# Side-chain requirements of a nanobody designed against a CopG family regulator

The target is a CopG family transcriptional regulator from Thermococcus.

Target sequence: MGKKEYKKLNVLMHVETYRSLKEYSEENNIAMIKVIIKALNFSIKHLDKFKKFLQQYADFISDDITTLRTFSVSEINHERIKVWAEKLGLSMSTWVDSAVAFYLAKRQKI

Starting nanobody, numbered sequentially along the chain: QVQLQESGGGLVQPGGSLRLSCAASGTDLADSVNGWYRQAPGKERELVASIVIKRRAKYAESVEGRFTISRDNVKNTLYLQMNSLKPEDTAMYYCRDDGDDSWGQGTQVTVSS

This is the structural model for those sequences.
């Protein structure tokens, strides 16, 4: 019996970003890691808007409480996350956190 | 062209409530941090409330617990629910979209003593 090869994705997320991710995941029956991947791909697709969002978001969340979260992710997706974080000049944690916030800002209702 | 139009201001007695609206066009409010600011006569414009996602809104200490910021992404409209209004809340209230560095023209809130 074989196992798929997984890598641990350890991210320091802002608590309320994580709670929003979990809420969206539960409301839509989509695993949190799948939402994360969708958010990263969406941010890449809309890169200029994401970069403008990040500037404001970084200031907005600079003093917010964070939490460490671990996700299982495919080796291919882990490498893609790492490569894009480097291209953007971000830590992997900031890349994931900011992309999730950017995506959910469009998806959530009050 | 980005346009932000505030509405919902008016004259209200202390302890009353108002709901401000800011309808946006030419931009998507969900792309950025949005906020409400106010300016009383002879004072500098100050941040009242700002929001980026449903679970992350921030408030000036003077309004926390009384005001609630929210956004309807379908209507592309930012709201400020103001409860337990005080004379000190009297000001012109402005909507801002940080992403475009855009401001509305303002709506007057007057709380009579």
């Amino acid at each position: 019996m074989g196992k798929k090869e997984y890598k641990k994705l350890n991210v320091l997320m802002h608590v309320e970003t994580y709670r929003s991710l979990k809420e969206y995941s539960e409301e839509n029956n989509i695993a949190m890691i799948k939402v994360i991947i969708k958010a990263l791909n969406f941010s890449i697709k809309h890169l200029d808007k994401f970069k403008k969002f990040l500037q404001q978001y970084a200031d907005f969340i600079s003093d917010d409480i964070t939490t460490l979260r671990t996700f299982s992710v495919s080796e291919i997706n882990h490498e893609r996350i790492k490569v894009w974080a480097e291209k953007l000049g971000l830590s992997m944690s900031t890349w994931v956190d900011s992309a999730v916030a950017f995506y959910l800002a469009k998806r959530q209702k009050i | 062209q980005v346009q932000l139009q505030e509405s919902g201001g008016g004259l209200v007695q202390p302890g009353g409530s108002l709901r401000l609206s800011c309808a946006a066009s030419g931009t998507d409010l969900a792309d950025s941090v949005n906020g409400w600011y106010r300016q009383a006569p002879g004072k500098e414009r100050e941040l009242v409330a700002s929001i980026v996602i449903k679970r992350r809104a921030k408030y000036a200490e003077s309004v926390e617990g009384r005001f609630t910021i929210s956004r309807d992404n379908v209507k592309n409209t930012l709201y400020l629910q103001m409860n337990s209004l005080k004379p000190e809340d009297t000001a012109m209230y402005y909507c801002r979209d940080d992403g475009d560095d855009s401001w509305g023209q303002g709506t007057q809130v007057t709380v009579s003593s």

All structures and binding changes described here are computational predictions, not experimental observations.

## 1. D98Y

The first substitution, D98Y, replaces a binder CDR3 aspartate that rests against target Q56. Placed in the starting nanobody, it shifts predicted binding favorably, and this variant becomes the working design. Y98 still lies against Q56, while binder V33 and G99 lose their backbone hydrogen bonds to that residue. The ring may offer a broader packing surface, but the contacts alone do not explain the gain.

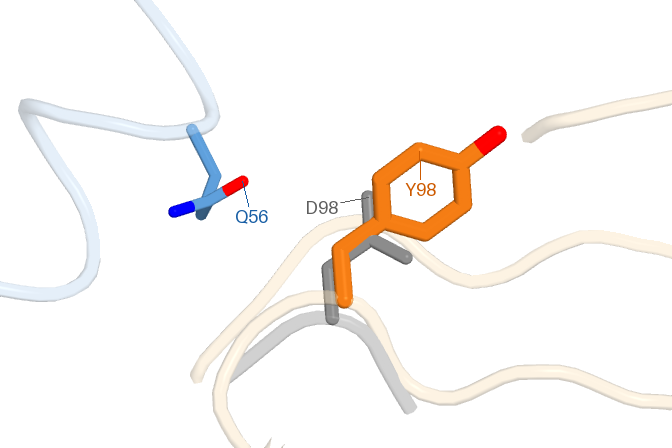
D98Y beside target Q56, with the old side chain gray, the new one orange and the target blue. Only one of the repeated predictions is pictured each time, with dashes for its possible hydrogen bonds; the text goes by what most predictions agree on, which may be fewer bonds.

## 2. A57T

Binder A57, in CDR2, has no stable contact with the target. With A57T, modelled binding weakens, so alanine stays. The threonine only grazes target F60, and binder K58 loses its salt bridge to target D64. A β-branched side chain may disturb the placement of its neighbor.

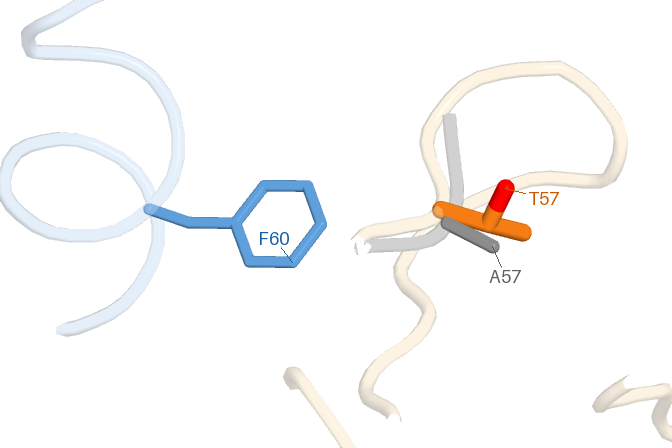
A57T beside target F60.

## 3. D28N/R56W

Binder D28 (CDR1) forms a salt bridge with target K106, while R56 (CDR2) lies against target E16 and F60 and pairs with D64. With D28N/R56W, the binder is predicted to hold the target about as tightly, and neither substitution is kept. N28 only brushes K106, and binder K58 loses its bridge to target D63, but W56 spreads across target H14, E16, Y57, F60, I61 and D64. Wider packing may offset the lost charge pairs.

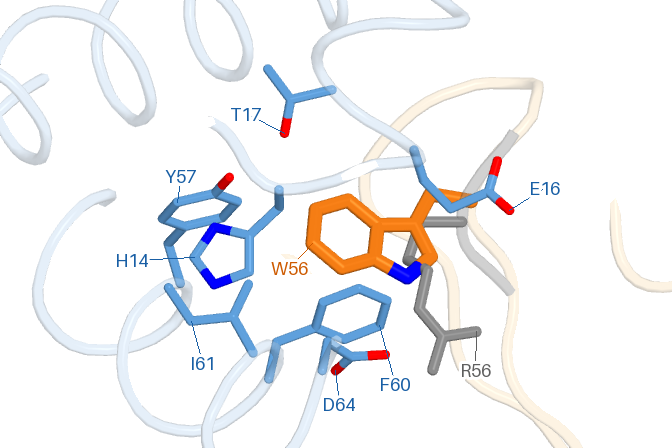
R56W among target H14, E16, Y57, F60, I61 and D64.

## 4. R55G

Binder R55, in CDR2, runs along R19 and S20 of a target helix and forms a salt bridge with E23. Predicted affinity for the R55G variant drops sharply, and arginine is retained. No reliable bound arrangement emerges. Glycine removes both charge and packing surface, and may also loosen the loop.

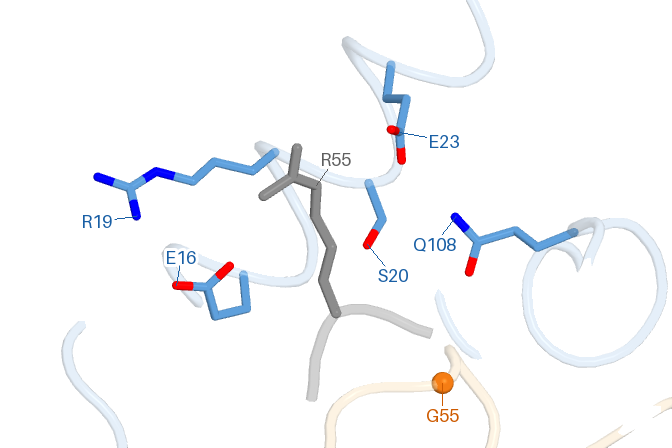
R55G laid onto the earlier design's pose, near target R19, S20 and E23.

## 5. K54T/R55V

Binder K54 shares target E23 with its CDR2 neighbor R55 and also contacts target Q108. With K54T/R55V, binding is expected to fall far below that of the working design, which stands. The binder's placement is uncertain. Losing both positive partners of E23 is a plausible cause, though the two effects cannot be separated.

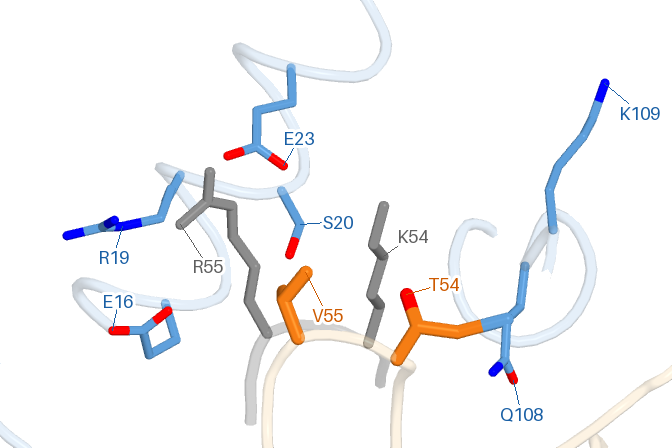
K54T/R55V near target R19, S20, E23 and Q108.

## 6. R55Q

R55Q puts a neutral amide in place of the arginine that pairs with target E23. In the working design, it shifts predicted binding very unfavorably and is discarded. Q55 hydrogen-bonds to target S20, E23 and Q108, but the R19 contact disappears, as does binder K54's packing against Q108. Neutral hydrogen bonds seem a poor replacement for the charge pair.

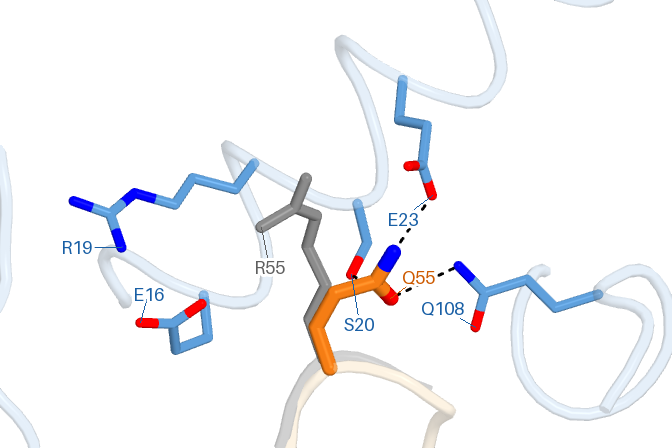
R55Q near target S20, E23 and Q108.

## 7. D31L/R55N

Binder D31, in CDR1, forms salt bridges with target K49 and K106, as R55 does with E23. With D31L/R55N, computed binding weakens greatly, and the pair is rejected. The model settles on no dependable complex, perhaps because charge pairs are removed from two loops at once.

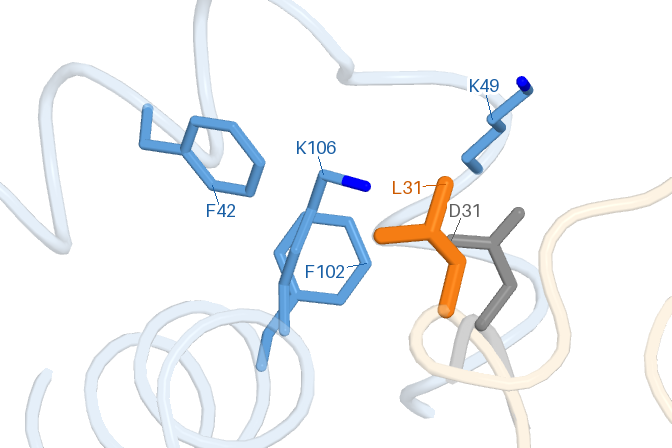
D31L among target F42, K49, F102 and K106.

## 8. V33K/S50M

Binder V33 (CDR1) sits against target Q56 and F60, while S50 (CDR2) only just reaches F60. With V33K/S50M, the binder is predicted to hold the target far less tightly, so both original residues stay. The bound geometry is unresolved. A charge beside the aromatic ring, or crowding by longer side chains, could be responsible.

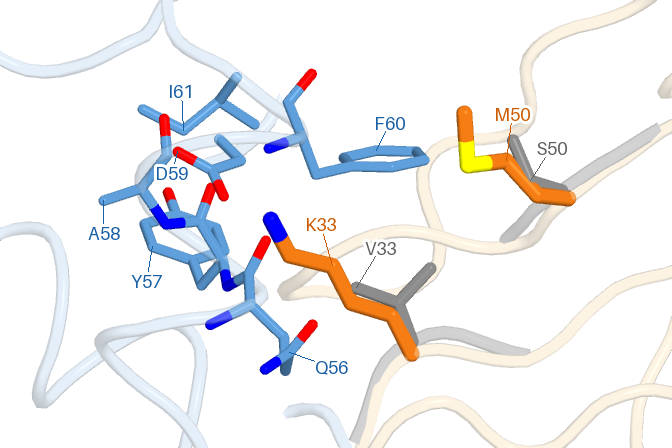
V33K/S50M laid onto the earlier design's pose, near target Q56, Y57 and F60.

## 9. S50L

S50L enlarges only the serine at the edge of target F60. Predicted affinity for this variant goes down steeply, and serine is kept. L50 does pack against F60, and binder D31 and I53 gain packing against target K49 and L104, respectively. These contacts do not explain the loss, although the binder itself may have little room at position 50.

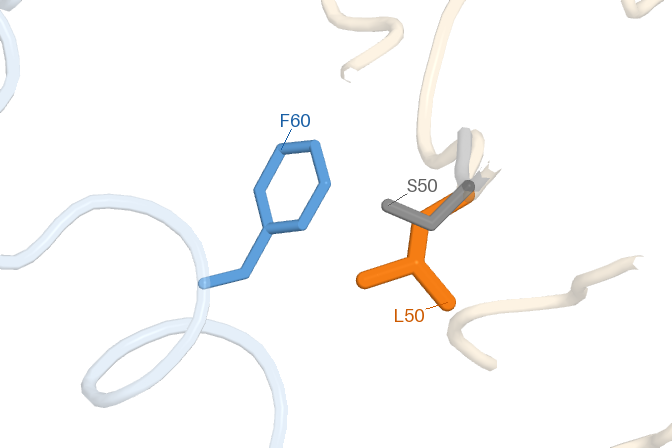
S50L beside target F60.

## 10. V33M/K54H

This variant alters binder V33, next to target Q56 and F60, and K54, next to target E23 and Q108. With V33M/K54H, binding is expected to decrease, leaving the working design unchanged. M33 keeps the valine's partners. H54 contacts Q108 and adds a backbone hydrogen bond to it, but lacks the E23 salt bridge. Binder I53 also leaves target A101, and R55 leaves target R19 and S20. A less well seated CDR2 may be the cause, through either substitution.

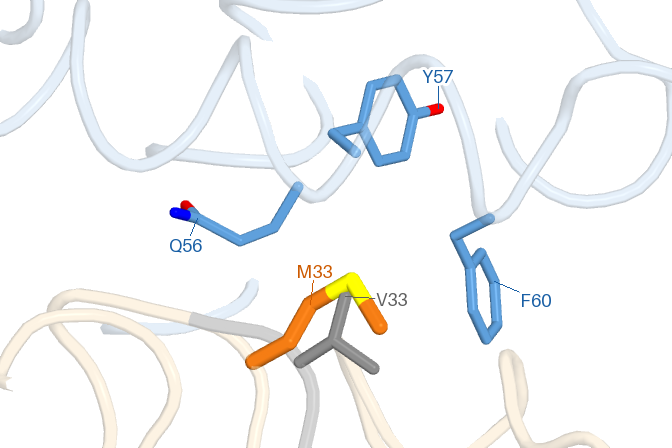
V33M near target Q56, Y57 and F60.

## 11. I53T

Binder I53, in CDR2, rests on A101 and A105 of a target helix. Introducing I53T shifts modelled binding strongly for the worse, so isoleucine remains. T53 keeps only A105, and the contacts of binder R55 and R56 rearrange. The smaller, polar side chain probably covers this nonpolar patch poorly.

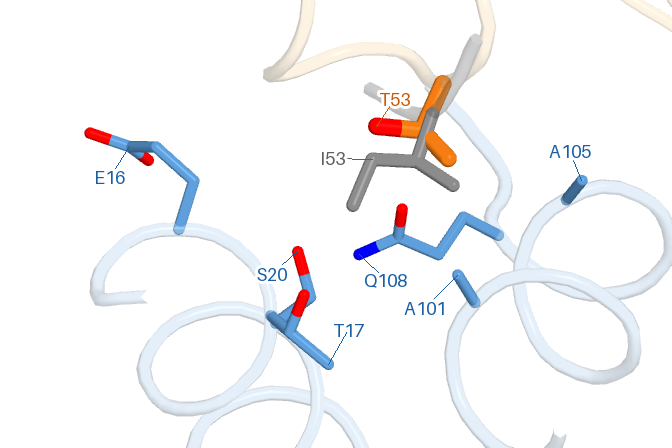
I53T near target A101 and A105.

## 12. R55N

R55N now replaces the arginine facing target R19, S20 and E23 with no second substitution. Predicted binding weakens, and the variant is set aside. N55 hydrogen-bonds to S20 and E23, which again seems insufficient without a positive charge. The loss is milder than for D31L/R55N, suggesting that D31L carries its own cost.

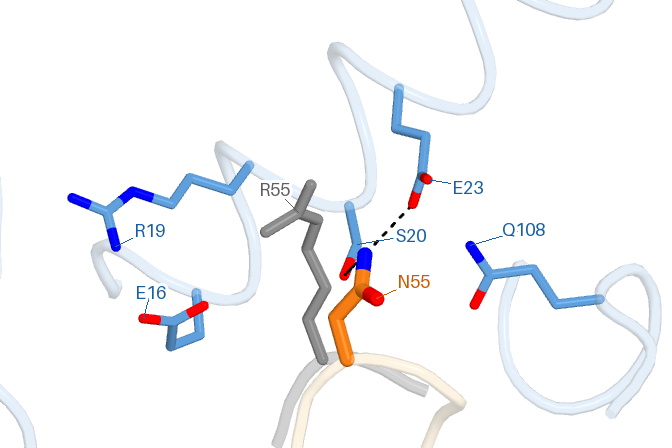
R55N near target R19, S20 and E23.

## 13. D28Q/I51W

Binder D28 pairs with target K106, whereas I51 (CDR2) makes only glancing contact with target F60. With D28Q/I51W, the binder appears in the model to bind much less tightly, and neither change is adopted. No trustworthy pose results. The missing charge, the bulky indole or both may be to blame.

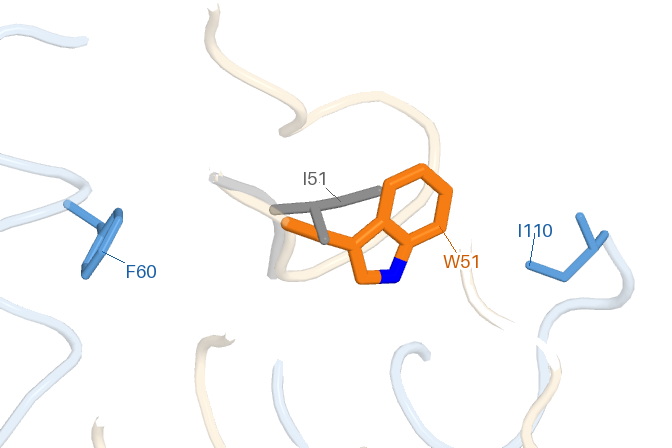
I51W near target F60 and I110.

## 14. I51L/R55Y

Here binder I51, at the margin of target F60, changes together with R55, the partner of target E23. Predicted affinity for the I51L/R55Y variant goes down, and it is not carried forward. L51 reaches target I110, while Y55 covers target E16, R19, S20 and E23 and hydrogen-bonds to E23. The added packing may not repay the lost salt bridge, though I51L could also contribute.

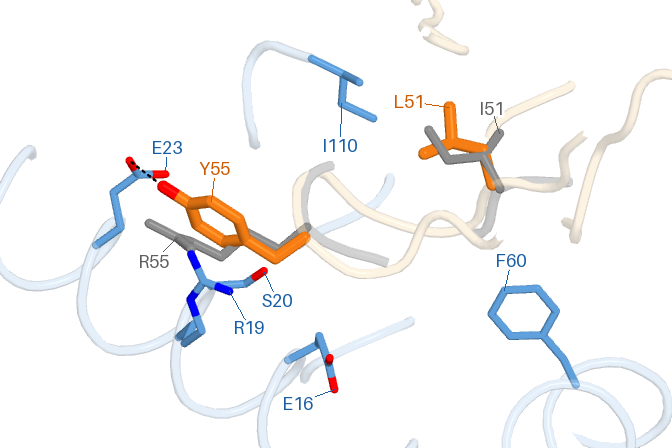
I51L/R55Y near target E16, R19, S20, E23, F60 and I110.

## 15. R56Y/G99A

Binder R56 contacts target E16 and F60 and pairs with D64, while G99 (CDR3) scarcely meets target Q56. With R56Y/G99A, binding is expected to increase greatly, and this variant becomes the working design. Y56 lies against target H14, E16, T17, F60, I61 and D64, and hydrogen-bonds to D64. A99 meets target K52 and binder I53 gains target L104, although K58 loses its bridge to target D63.

Tyrosine may combine the broad packing seen with tryptophan and a polar link to D64, while alanine adds a methyl contact and may stiffen CDR3. Neither is tested alone, so the gain belongs to the pair.

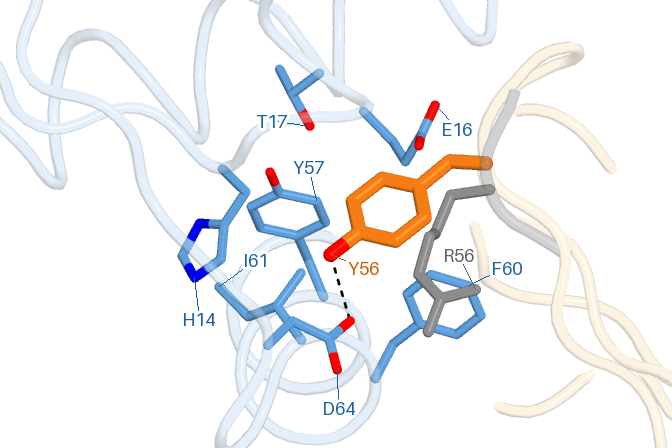
R56Y among target H14, E16, T17, F60, I61 and D64.

## 16. R55Y/Y56P

Binder R55 now pairs with target E16 and lies against S20 and the like-charged R19, while Y56 covers the patch around target F60 and D64. R55Y/Y56P shifts predicted binding unfavorably and is dropped. Y55 packs along the target helix and hydrogen-bonds to S20 and E23, but P56 retains only E16, F60 and I61. The lost charge pair and smaller footprint probably outweigh any relief of repulsion from R19.

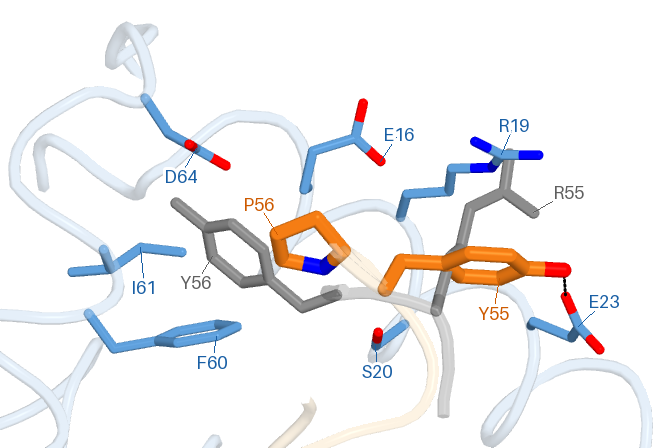
R55Y/Y56P near target E16, R19, S20, E23, F60, I61 and D64.

## 17. I51F

Binder I51 still only skims target F60. With I51F, computed binding weakens, so isoleucine stays. F51 makes similarly slight contact, while binder S50 now packs against F60. The contacts offer no clear explanation, though the ring may fit poorly within the binder.

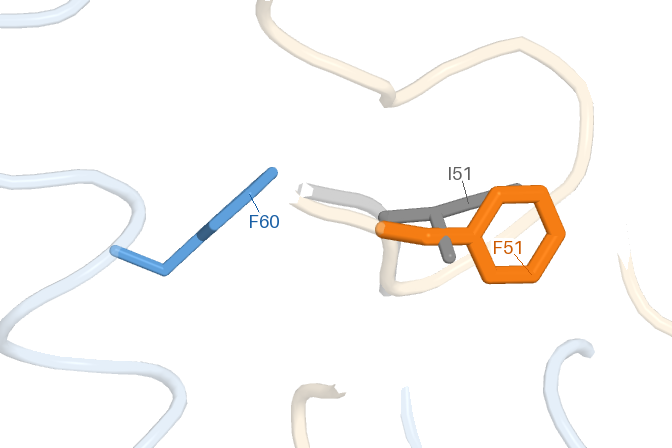
I51F beside target F60.

## The resulting design and what the target favors

The best design overall carries R56Y/D98Y/G99A. It is predicted to bind far better than the starting nanobody, and its interface is modelled with confidence.

Final sequence: QVQLQESGGGLVQPGGSLRLSCAASGTDLADSVNGWYRQAPGKERELVASIVIKRYAKYAESVEGRFTISRDNVKNTLYLQMNSLKPEDTAMYYCRDYADDSWGQGTQVTVSS

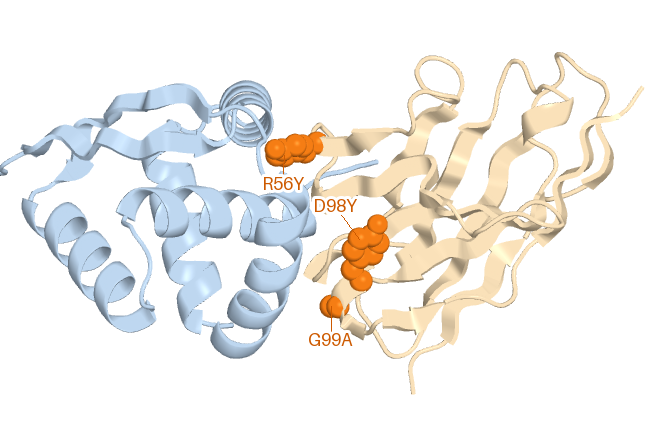
The final complex, with the target pale blue, the binder pale orange and the side chains of R56Y/D98Y/G99A as orange spheres.

The predictions favor an interface centered on CDR2. Nonpolar V52 lies against target F53, Y57 and F60, and I53 against L104 and A105. Arginine is preferred at binder position 55, where it can reach a target glutamate, and every variant replacing it fares worse. Tyrosine at 56, offering a ring and a hydrogen bond to target D64, is favored together with alanine at 99, and tyrosine at 98 is favored on its own.

Around this core, binder D28 and D31 complement target K106, D31 also pairs with K49, and binder K58 and D100 pair with target D64 and K52, respectively. Support for keeping D28, D31, V33 and K54 comes only from paired substitutions, while V52, K58 and D100 are untested. The predictions disfavor a neutral residue at 55, a smaller polar one at 53, added bulk at 50 and aromatic rings at 51, even where new contacts appear.